Swapping side chains on a minibinder for a viral NADAR domain

The starting design is a 66-residue minibinder that lays two helices against its target, a NADAR domain-containing protein from a viral metagenome.

Target sequence: MTDTSILKHGVLNFFFKKEEAKCLSNFWKCMILISHENEEREYDCGESCFHGEKFTRLGRLCKDETRKNQLIEYGKMFLNDICKNDGNLVKKMGRALILTNSELELWNGLSISVQEEICKYKFDNYEVVRDELQKSKGKILVHPALRCGEDKLRHRLWEGKGIVVDGKIKIIGKNMLGNLWMKLRDTIP

Starting binder: MSEKKKKKKELLMKILELVEEIEERGNTEHQEEINNIMISAFKEADGDGDIETLESYIERLEEMLQ

A model of the two together, with the target as the first chain:
Amino acid sequence: MTDTSILKHGVLNFFFKKEEAKCLSNFWKCMILISHENEEREYDCGESCFHGEKFTRLGRLCKDETRKNQLIEYGKMFLNDICKNDGNLVKKMGRALILTNSELELWNGLSISVQEEICKYKFDNYEVVRDELQKSKGKILVHPALRCGEDKLRHRLWEGKGIVVDGKIKIIGKNMLGNLWMKLRDTIP
Amino acid sequence: MSEKKKKKKELLMKILELVEEIEERGNTEHQEEINNIMISAFKEADGDGDIETLESYIERLEEMLQ
């Protein structure tokens, strides 16, 4: 059995451009409702939700009133019509406002729980998500990184890559998004 | 989407591309001004703001790249 055959049988790479399991991608259009600190916010995809919650939650934790208002105001804009149906714009907006090292450290402590909320909402509310997870049983779910060498990938939180070592699949990178989906998949009877 | 809103979204995307390029060069000299531009540009593009303000941001960002 070749390494290529082992990977094709044992790994499912999910991303927006691939029809199979594309609903597991944060770019998949779906309504996501987040309830946080007695507020509800409605996003049109995982990507806008992830970035919108990033800036909003960092703003709520921020002590400096000027910076707090900047972060919260920027985060709220991911709810707006200009972000609808435009994952490329949302991605660029999520990267355009520069965070301090302190803010990045805080976000690193929150980001997994936010992503988990997104995945759980999609799991609970979209049959196609549950169907694709069921179909994927027996495979390792991997969120691939575009244009990323293996050395950089080893430190990526969300992404991963399957390789074969001694006839066994190993995952380079943390692949946390894939891990969150597999955790939810394990709850399907 | 109105003709005005389409133009403003186009200008916002251009602003985002310029900011990305400035940040990729590692230039931190203008970070506070860029953050203020991004907050204002998003508001101008989303609401009833004017196209000329967005165009002025593009000119300023292009100056940062020179």

All structures and outcomes here are computed predictions, and none comes from an assay. Residues numbered up to 66 are the binder's, and those with higher numbers are the target's.

On helix 1, Met13, Leu16 and Val19 cover the target's helical stretch of Leu89, Lys92, Met93 and Ala96, flanked by salt bridges from Lys9 to Asp86 and from Glu20 to Lys92. On helix 2, Asn35 hydrogen-bonds to the loop backbone at Ile98, Phe42 nestles among Tyr74, Met77, Ile82, Cys83 and Met93, and Lys43 pairs with Glu73. Each step makes its swaps in the current lead, the best design so far, and is judged against it.

1. Q: What consequence do methionine in place of Lys9 and aspartate in place of Ala45 have for binding? A: Predicted binding becomes much weaker, and both are dropped. Met9 touches the target's Ile82 and Leu89 but cannot keep the salt bridge to Asp86. Ala45 grazed Ile82, whereas Asp45 finds no lasting partner. Phe42 also slips off Ile82 and Cys83, and Lys43 loses its bridge to Glu73. Either swap could contribute.

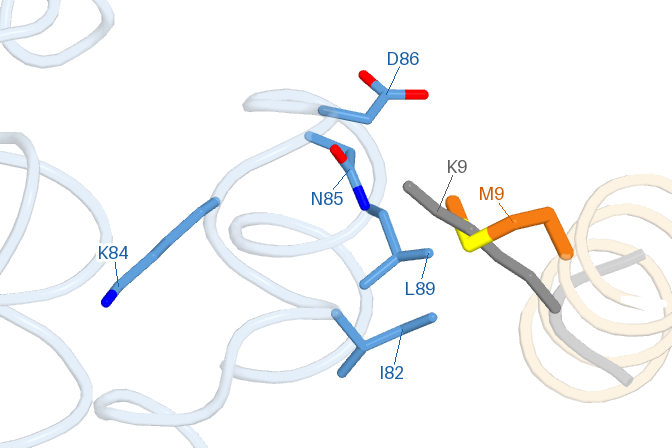
Methionine in place of Lys9, with the old side chain gray, the new one orange and target residues, including Ile82, Asp86 and Leu89, blue. The close-ups each come from a single predicted structure, whose polar contacts are dashed; only those that persist from model to model count as bonds in the text.

2. Q: Does threonine in place of Asn35 make this a better binder? A: No, it is predicted to be about the same. This helix 2 position gives up Leu97 and the hydrogen bond to Ile98's backbone, and touches Gln70 instead. New contacts from Met38 to Tyr74 and Leu97 may compensate. The lead keeps asparagine.

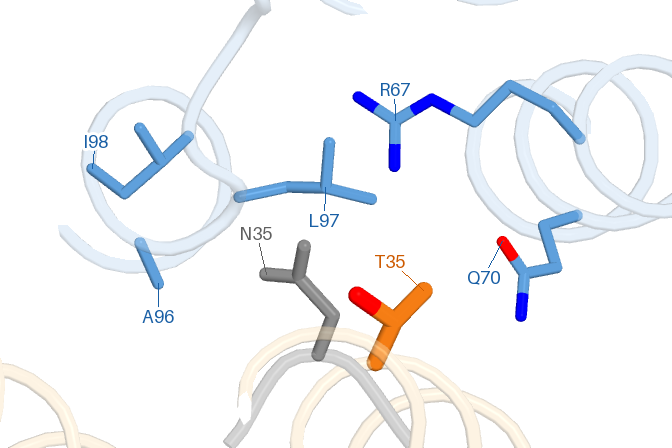
Threonine in place of Asn35, near the target's Gln70, Leu97 and Ile98.

3. Q: What do glycine in place of Leu12 and glutamine in place of Glu23 do to affinity? A: They leave predicted affinity about where it was. On helix 1, Leu12 only brushed the target's Ile82 and Leu89, so glycine has little contact to lose. Gln23 trades contact with Ile98 for a hydrogen bond to Ala96's backbone. Neither swap is kept.

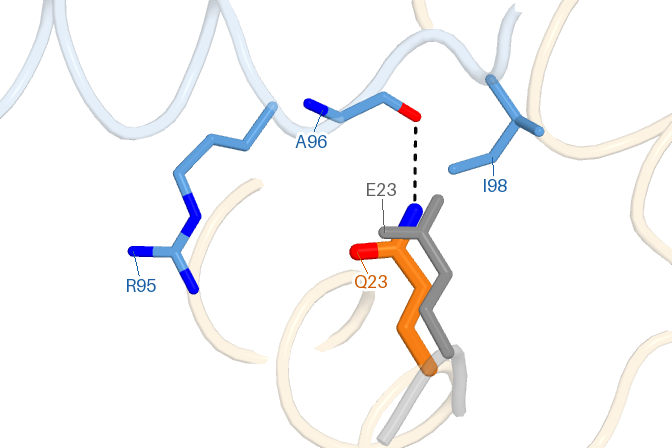
Glutamine in place of Glu23, beside the target's Arg95, Ala96 and Ile98.

4. Q: Say we put valine in place of Phe42 and leucine in place of Asp46. Gain, loss or no real change? A: A predicted loss, so the lead stands. Val42 keeps the target's Tyr74, Met77 and Met93 but falls short of Ile82 and Cys83. Leu46 adds contact with Met77 but cannot hydrogen-bond to Asn80 as aspartate did, and the bridge from Lys43 to Glu73 disappears. The blame cannot be pinned on either swap.

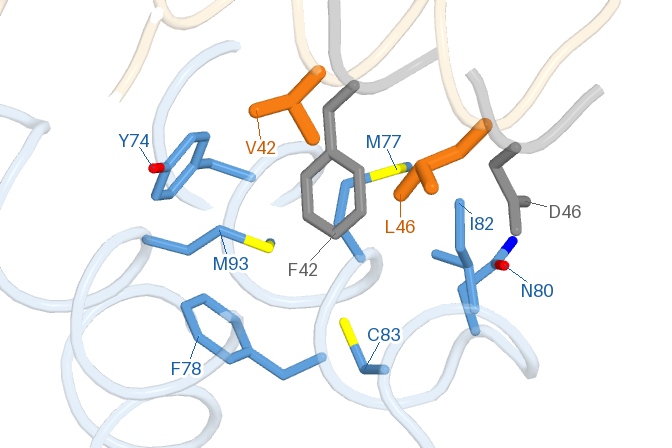
Valine in place of Phe42 and leucine in place of Asp46, with target residues including Tyr74, Met77, Asn80, Ile82 and Met93.

5. Q: What follows from methionine in place of Glu17? A: Predicted binding is essentially unchanged. Both side chains merely skim the target's Lys92 from helix 1, so the extra hydrophobic surface probably has little to bury itself against. Glutamate stays.

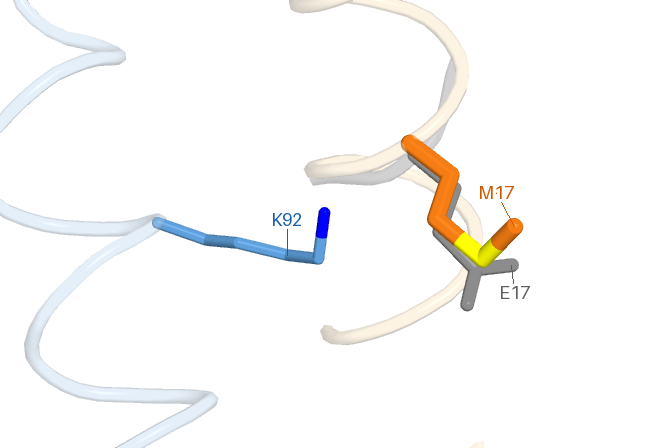
Methionine in place of Glu17, next to the target's Lys92.

6. Q: Does phenylalanine in place of Lys9 improve the binder? A: No, the model makes it a worse one, and lysine stays. The ring still lies against the target's Asp86 and Leu89, but the salt bridge is gone. Both uncharged replacements at position 9 appear in weaker designs, which suggests that Asp86 wants a positive partner.

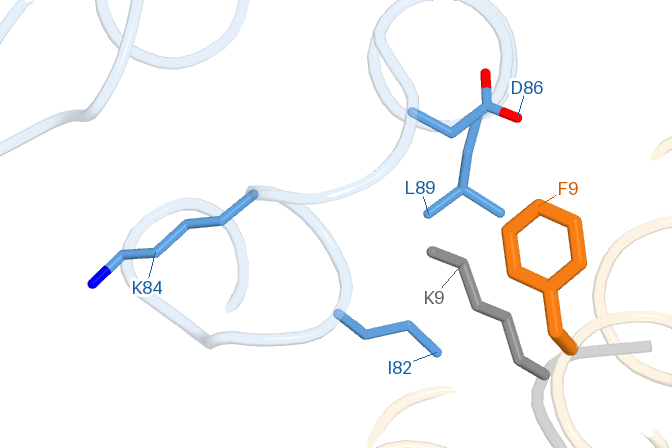
Phenylalanine in place of Lys9, among the target's Ile82, Lys84, Asp86 and Leu89.

7. Q: What do valine in place of Met38 and alanine in place of Asp46 do to affinity? A: They raise predicted affinity, and this becomes the current lead. Val38 keeps the target's Ala96 and adds Tyr74, while Ala46 gives up the hydrogen bond to Asn80 and only grazes that residue and Ile82. Ile39 gains Tyr74 and Met77, Phe42 loses Tyr74, and Lys9 hydrogen-bonds to Ile82's backbone. Smaller side chains may let helix 2 settle more snugly, though the two swaps cannot be credited separately.

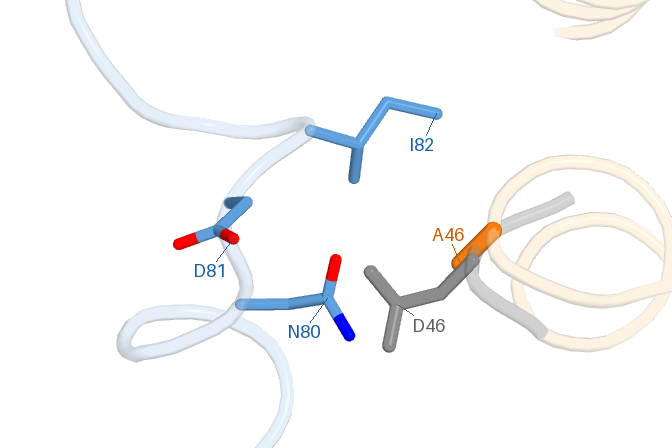
Alanine in place of Asp46, beside the target's Asn80, Asp81 and Ile82.

8. Q: Suppose we put arginine in place of Lys14. Gain, loss or no real change? A: No real change is predicted. Neither side chain holds a contact with the target from this spot on helix 1, and the charge stays positive. The swap is not kept.

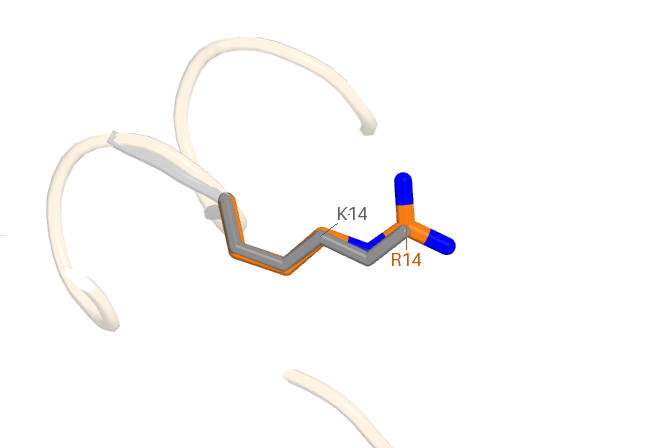
Arginine in place of Lys14, with no target residue close enough to draw.

9. Q: What consequence do isoleucine in place of Phe42 and histidine in place of Lys43 have? A: Computed binding stays about level, and the lead is unchanged. Ile42 leaves the target's Asn80, Ile82 and Cys83, keeps Met77 and Met93, and picks up Tyr74. His43 loses the salt bridge to Glu73 and just brushes Met77. Either these contacts matter little, or one swap offsets the other.

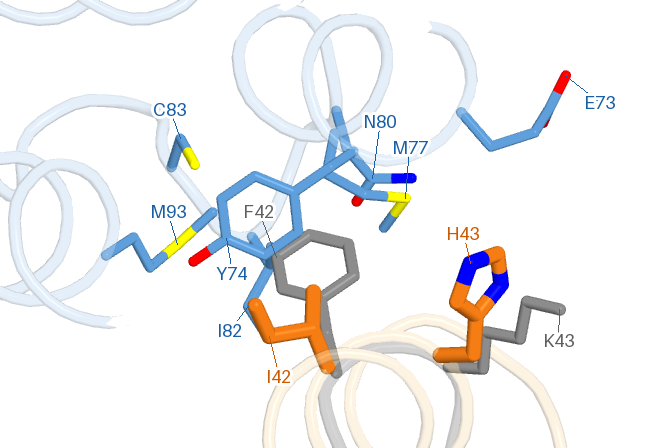
Isoleucine in place of Phe42 and histidine in place of Lys43, with target residues including Glu73, Tyr74, Met77 and Met93.

10. Q: Does arginine in place of Lys7 make a better binder? A: No, it is predicted to be much the same. This is another like-for-like exchange on helix 1, where neither residue engages the target. Lysine stays.

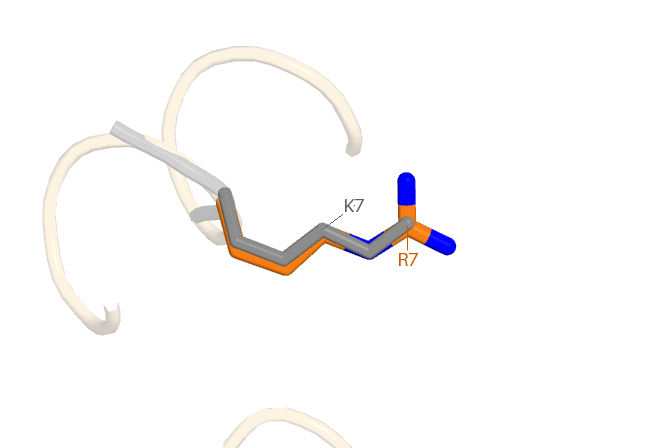
Arginine in place of Lys7, with no target residue near enough to show.

11. Q: What does threonine in place of Phe42 do to affinity? A: It raises predicted affinity, and the swap joins the current lead. Thr42 sits against the target's Tyr74, Met77 and Met93, letting go of Asn80, Ile82 and Cys83, while Ile39 loses Tyr74 and Met77. A small, partly polar side chain may suit this spot. Yet valine and isoleucine reached the same residues, alongside other swaps, with no gain, so the contacts alone do not explain it.

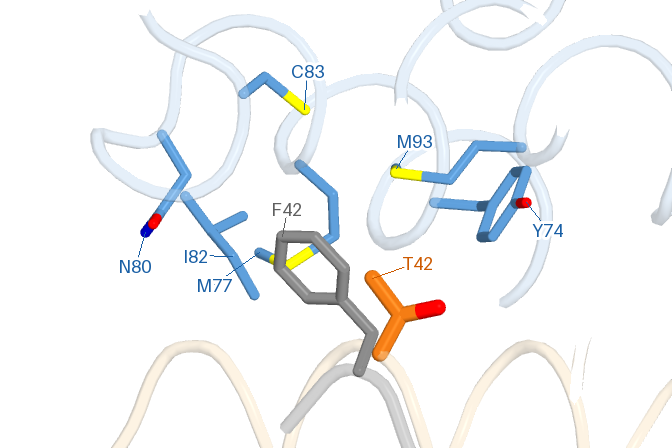
Threonine in place of Phe42, with target residues including Tyr74, Met77, Ile82 and Met93.

12. Q: Say we put glutamine in place of Glu23, this time alone. Gain, loss or no real change? A: No real change in the prediction. Gln23 keeps the target's Ile98 and donates a hydrogen bond to Ala96's backbone. That bond may be worth little more than the ones to water it replaces. Glutamate stays.

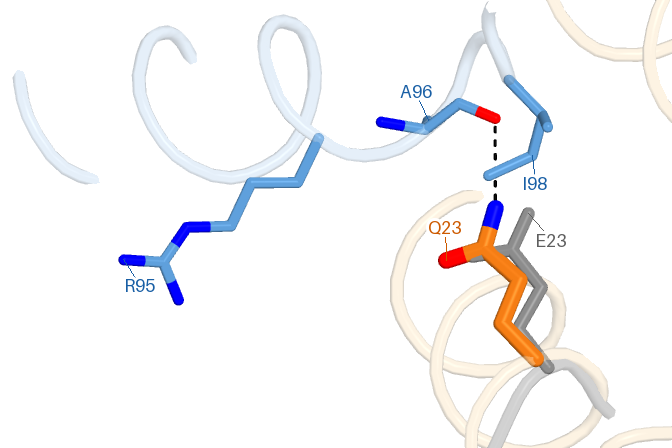
Glutamine in place of Glu23, near the target's Arg95, Ala96 and Ile98.

13. Q: What follows from phenylalanine in place of both Ile39 and Ala46? A: Predicted binding hardly moves, and neither is kept. Phe39 keeps the target's Gln70 and exchanges Leu97 for Glu73, Tyr74 and Met77. Phe46 spreads from Ile82 onto Met77, Asn80, Cys83 and Met93. Meanwhile Thr42 loses Met93, Leu12 loses Leu89 and Lys9 stops resting against Asp86, so the rings may displace about as much as they add.

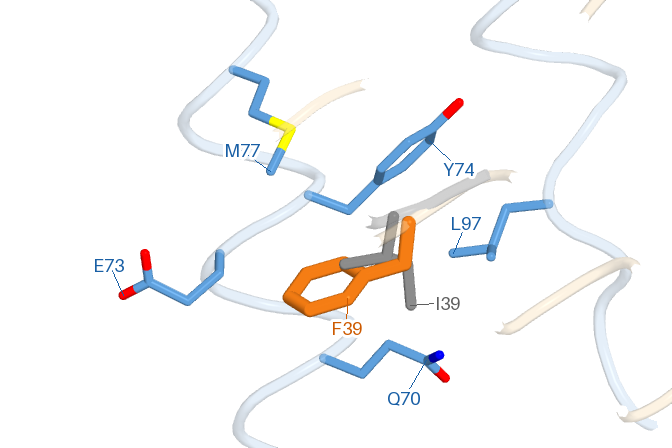
Phenylalanine in place of Ile39, among the target's Gln70, Glu73, Tyr74, Met77 and Leu97.

14. Q: Does alanine in place of Gln31 improve the binder? A: No, the model finds it about the same. Gln31 leaned on the target's Ile98 from helix 2, and alanine scarcely reaches it. Val38 gains Leu97 and Ile39 gains Tyr74, perhaps making up the difference. The lead keeps glutamine.

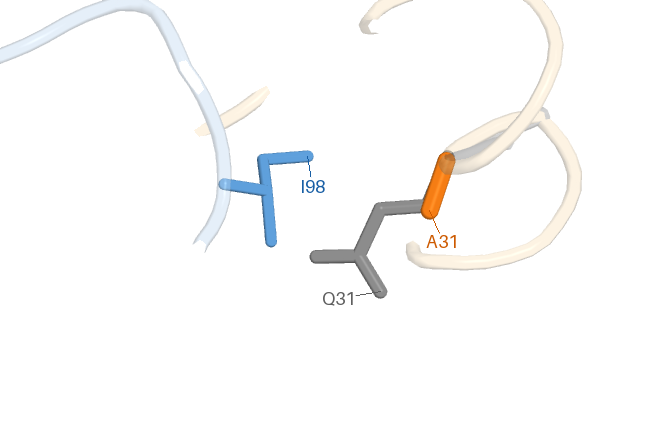
Alanine in place of Gln31, beside the target's Ile98.

15. Q: What does aspartate in place of Glu17 do to affinity? A: It leaves predicted affinity alone. Asp17 forms a salt bridge with the target's Lys92, which glutamate only skimmed. That lysine already pairs with Glu20, so another acidic partner may add little. The swap is dropped.

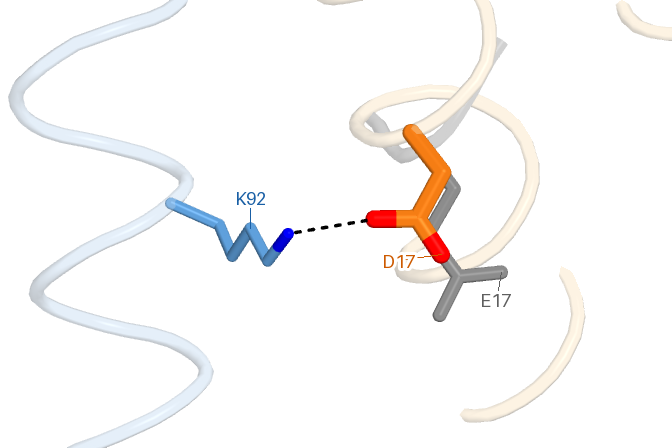
Aspartate in place of Glu17, next to the target's Lys92.

16. Q: Suppose we put proline in place of Glu3. Gain, loss or no real change? A: No real change is expected. Neither residue makes a lasting contact with the target, and the first turn of a helix usually tolerates proline. Glutamate stays.

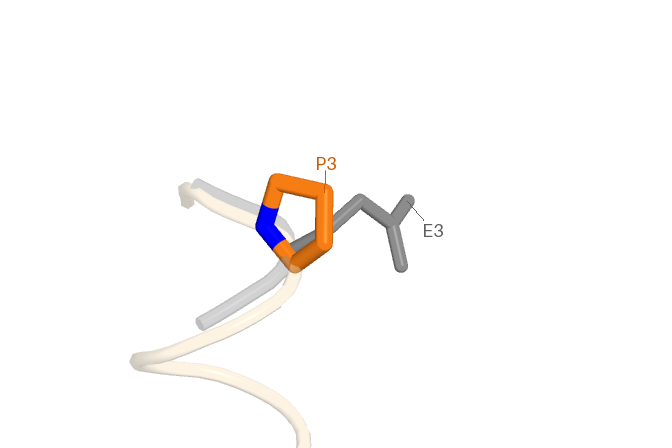
Proline in place of Glu3, with no target residue close enough to draw.

17. Q: What consequence do alanine in place of Gln31 and phenylalanine in place of Val38 have? A: Predicted binding becomes weaker, and both are dropped. Ala31 loses the target's Ile98, while Phe38 adds Leu97 to Tyr74 and Ala96. Asn35 loses Leu97 and its hydrogen bond to Ile98, and Asn36 loses its bond to Gln70. Alanine alone was neutral in step 14, so the ring is the likelier cause, perhaps by prying helix 2 away from the loop.

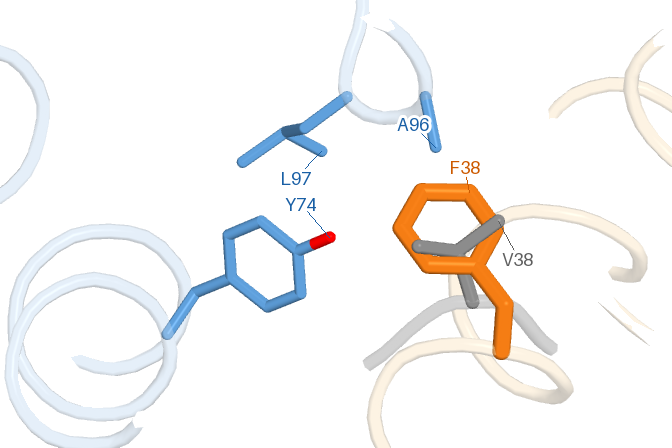
Phenylalanine in place of Val38, against the target's Tyr74, Ala96 and Leu97.

The best design overall comes from step 11 and carries Val38, Thr42 and Ala46. It is predicted to bind far better than the start, with a confidently modelled interface.

Final binder: MSEKKKKKKELLMKILELVEEIEERGNTEHQEEINNIVISATKEAAGDGDIETLESYIERLEEMLQ

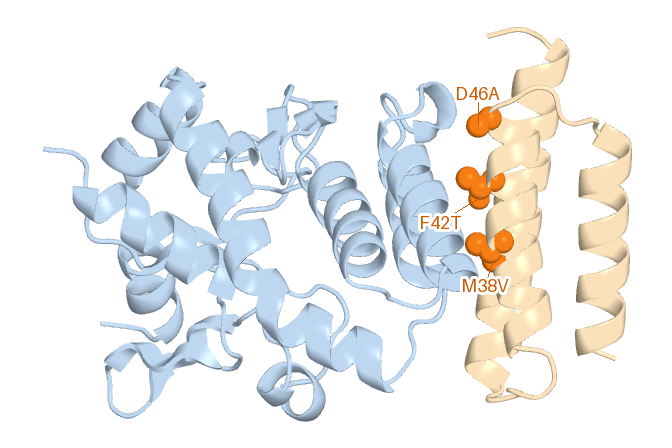
The final complex, with the target pale blue, the binder pale orange and the side chains that differ from the start as orange spheres.

So what does this target want? On helix 1, the predictions favor lysine at position 9, facing the target's Asp86, over a hydrophobic residue. Met13, Leu16 and Val19 supply hydrophobic cover for the stretch from Leu89 to Ala96, and Glu20 pairs with Lys92, though none of these was varied.

On helix 2, the predictions favor compact side chains: valine at 38 against the target's Tyr74 and Ala96, threonine at 42 against Tyr74, Met77 and Met93, and alanine at 46 beside Ile82. Only threonine shows its benefit as a lone swap. Asn35, Asn36, Ile39 and Lys43 complete this face, though replacements tried at 35, 39 and 43 came at no clear net cost.

The predictions argue against removing the charge at position 9 and, less directly, against a bulky ring at 38. Aromatic bulk at 39 and 46 together, or extra polar bonds from 17 and 23, bring more contact but no predicted gain.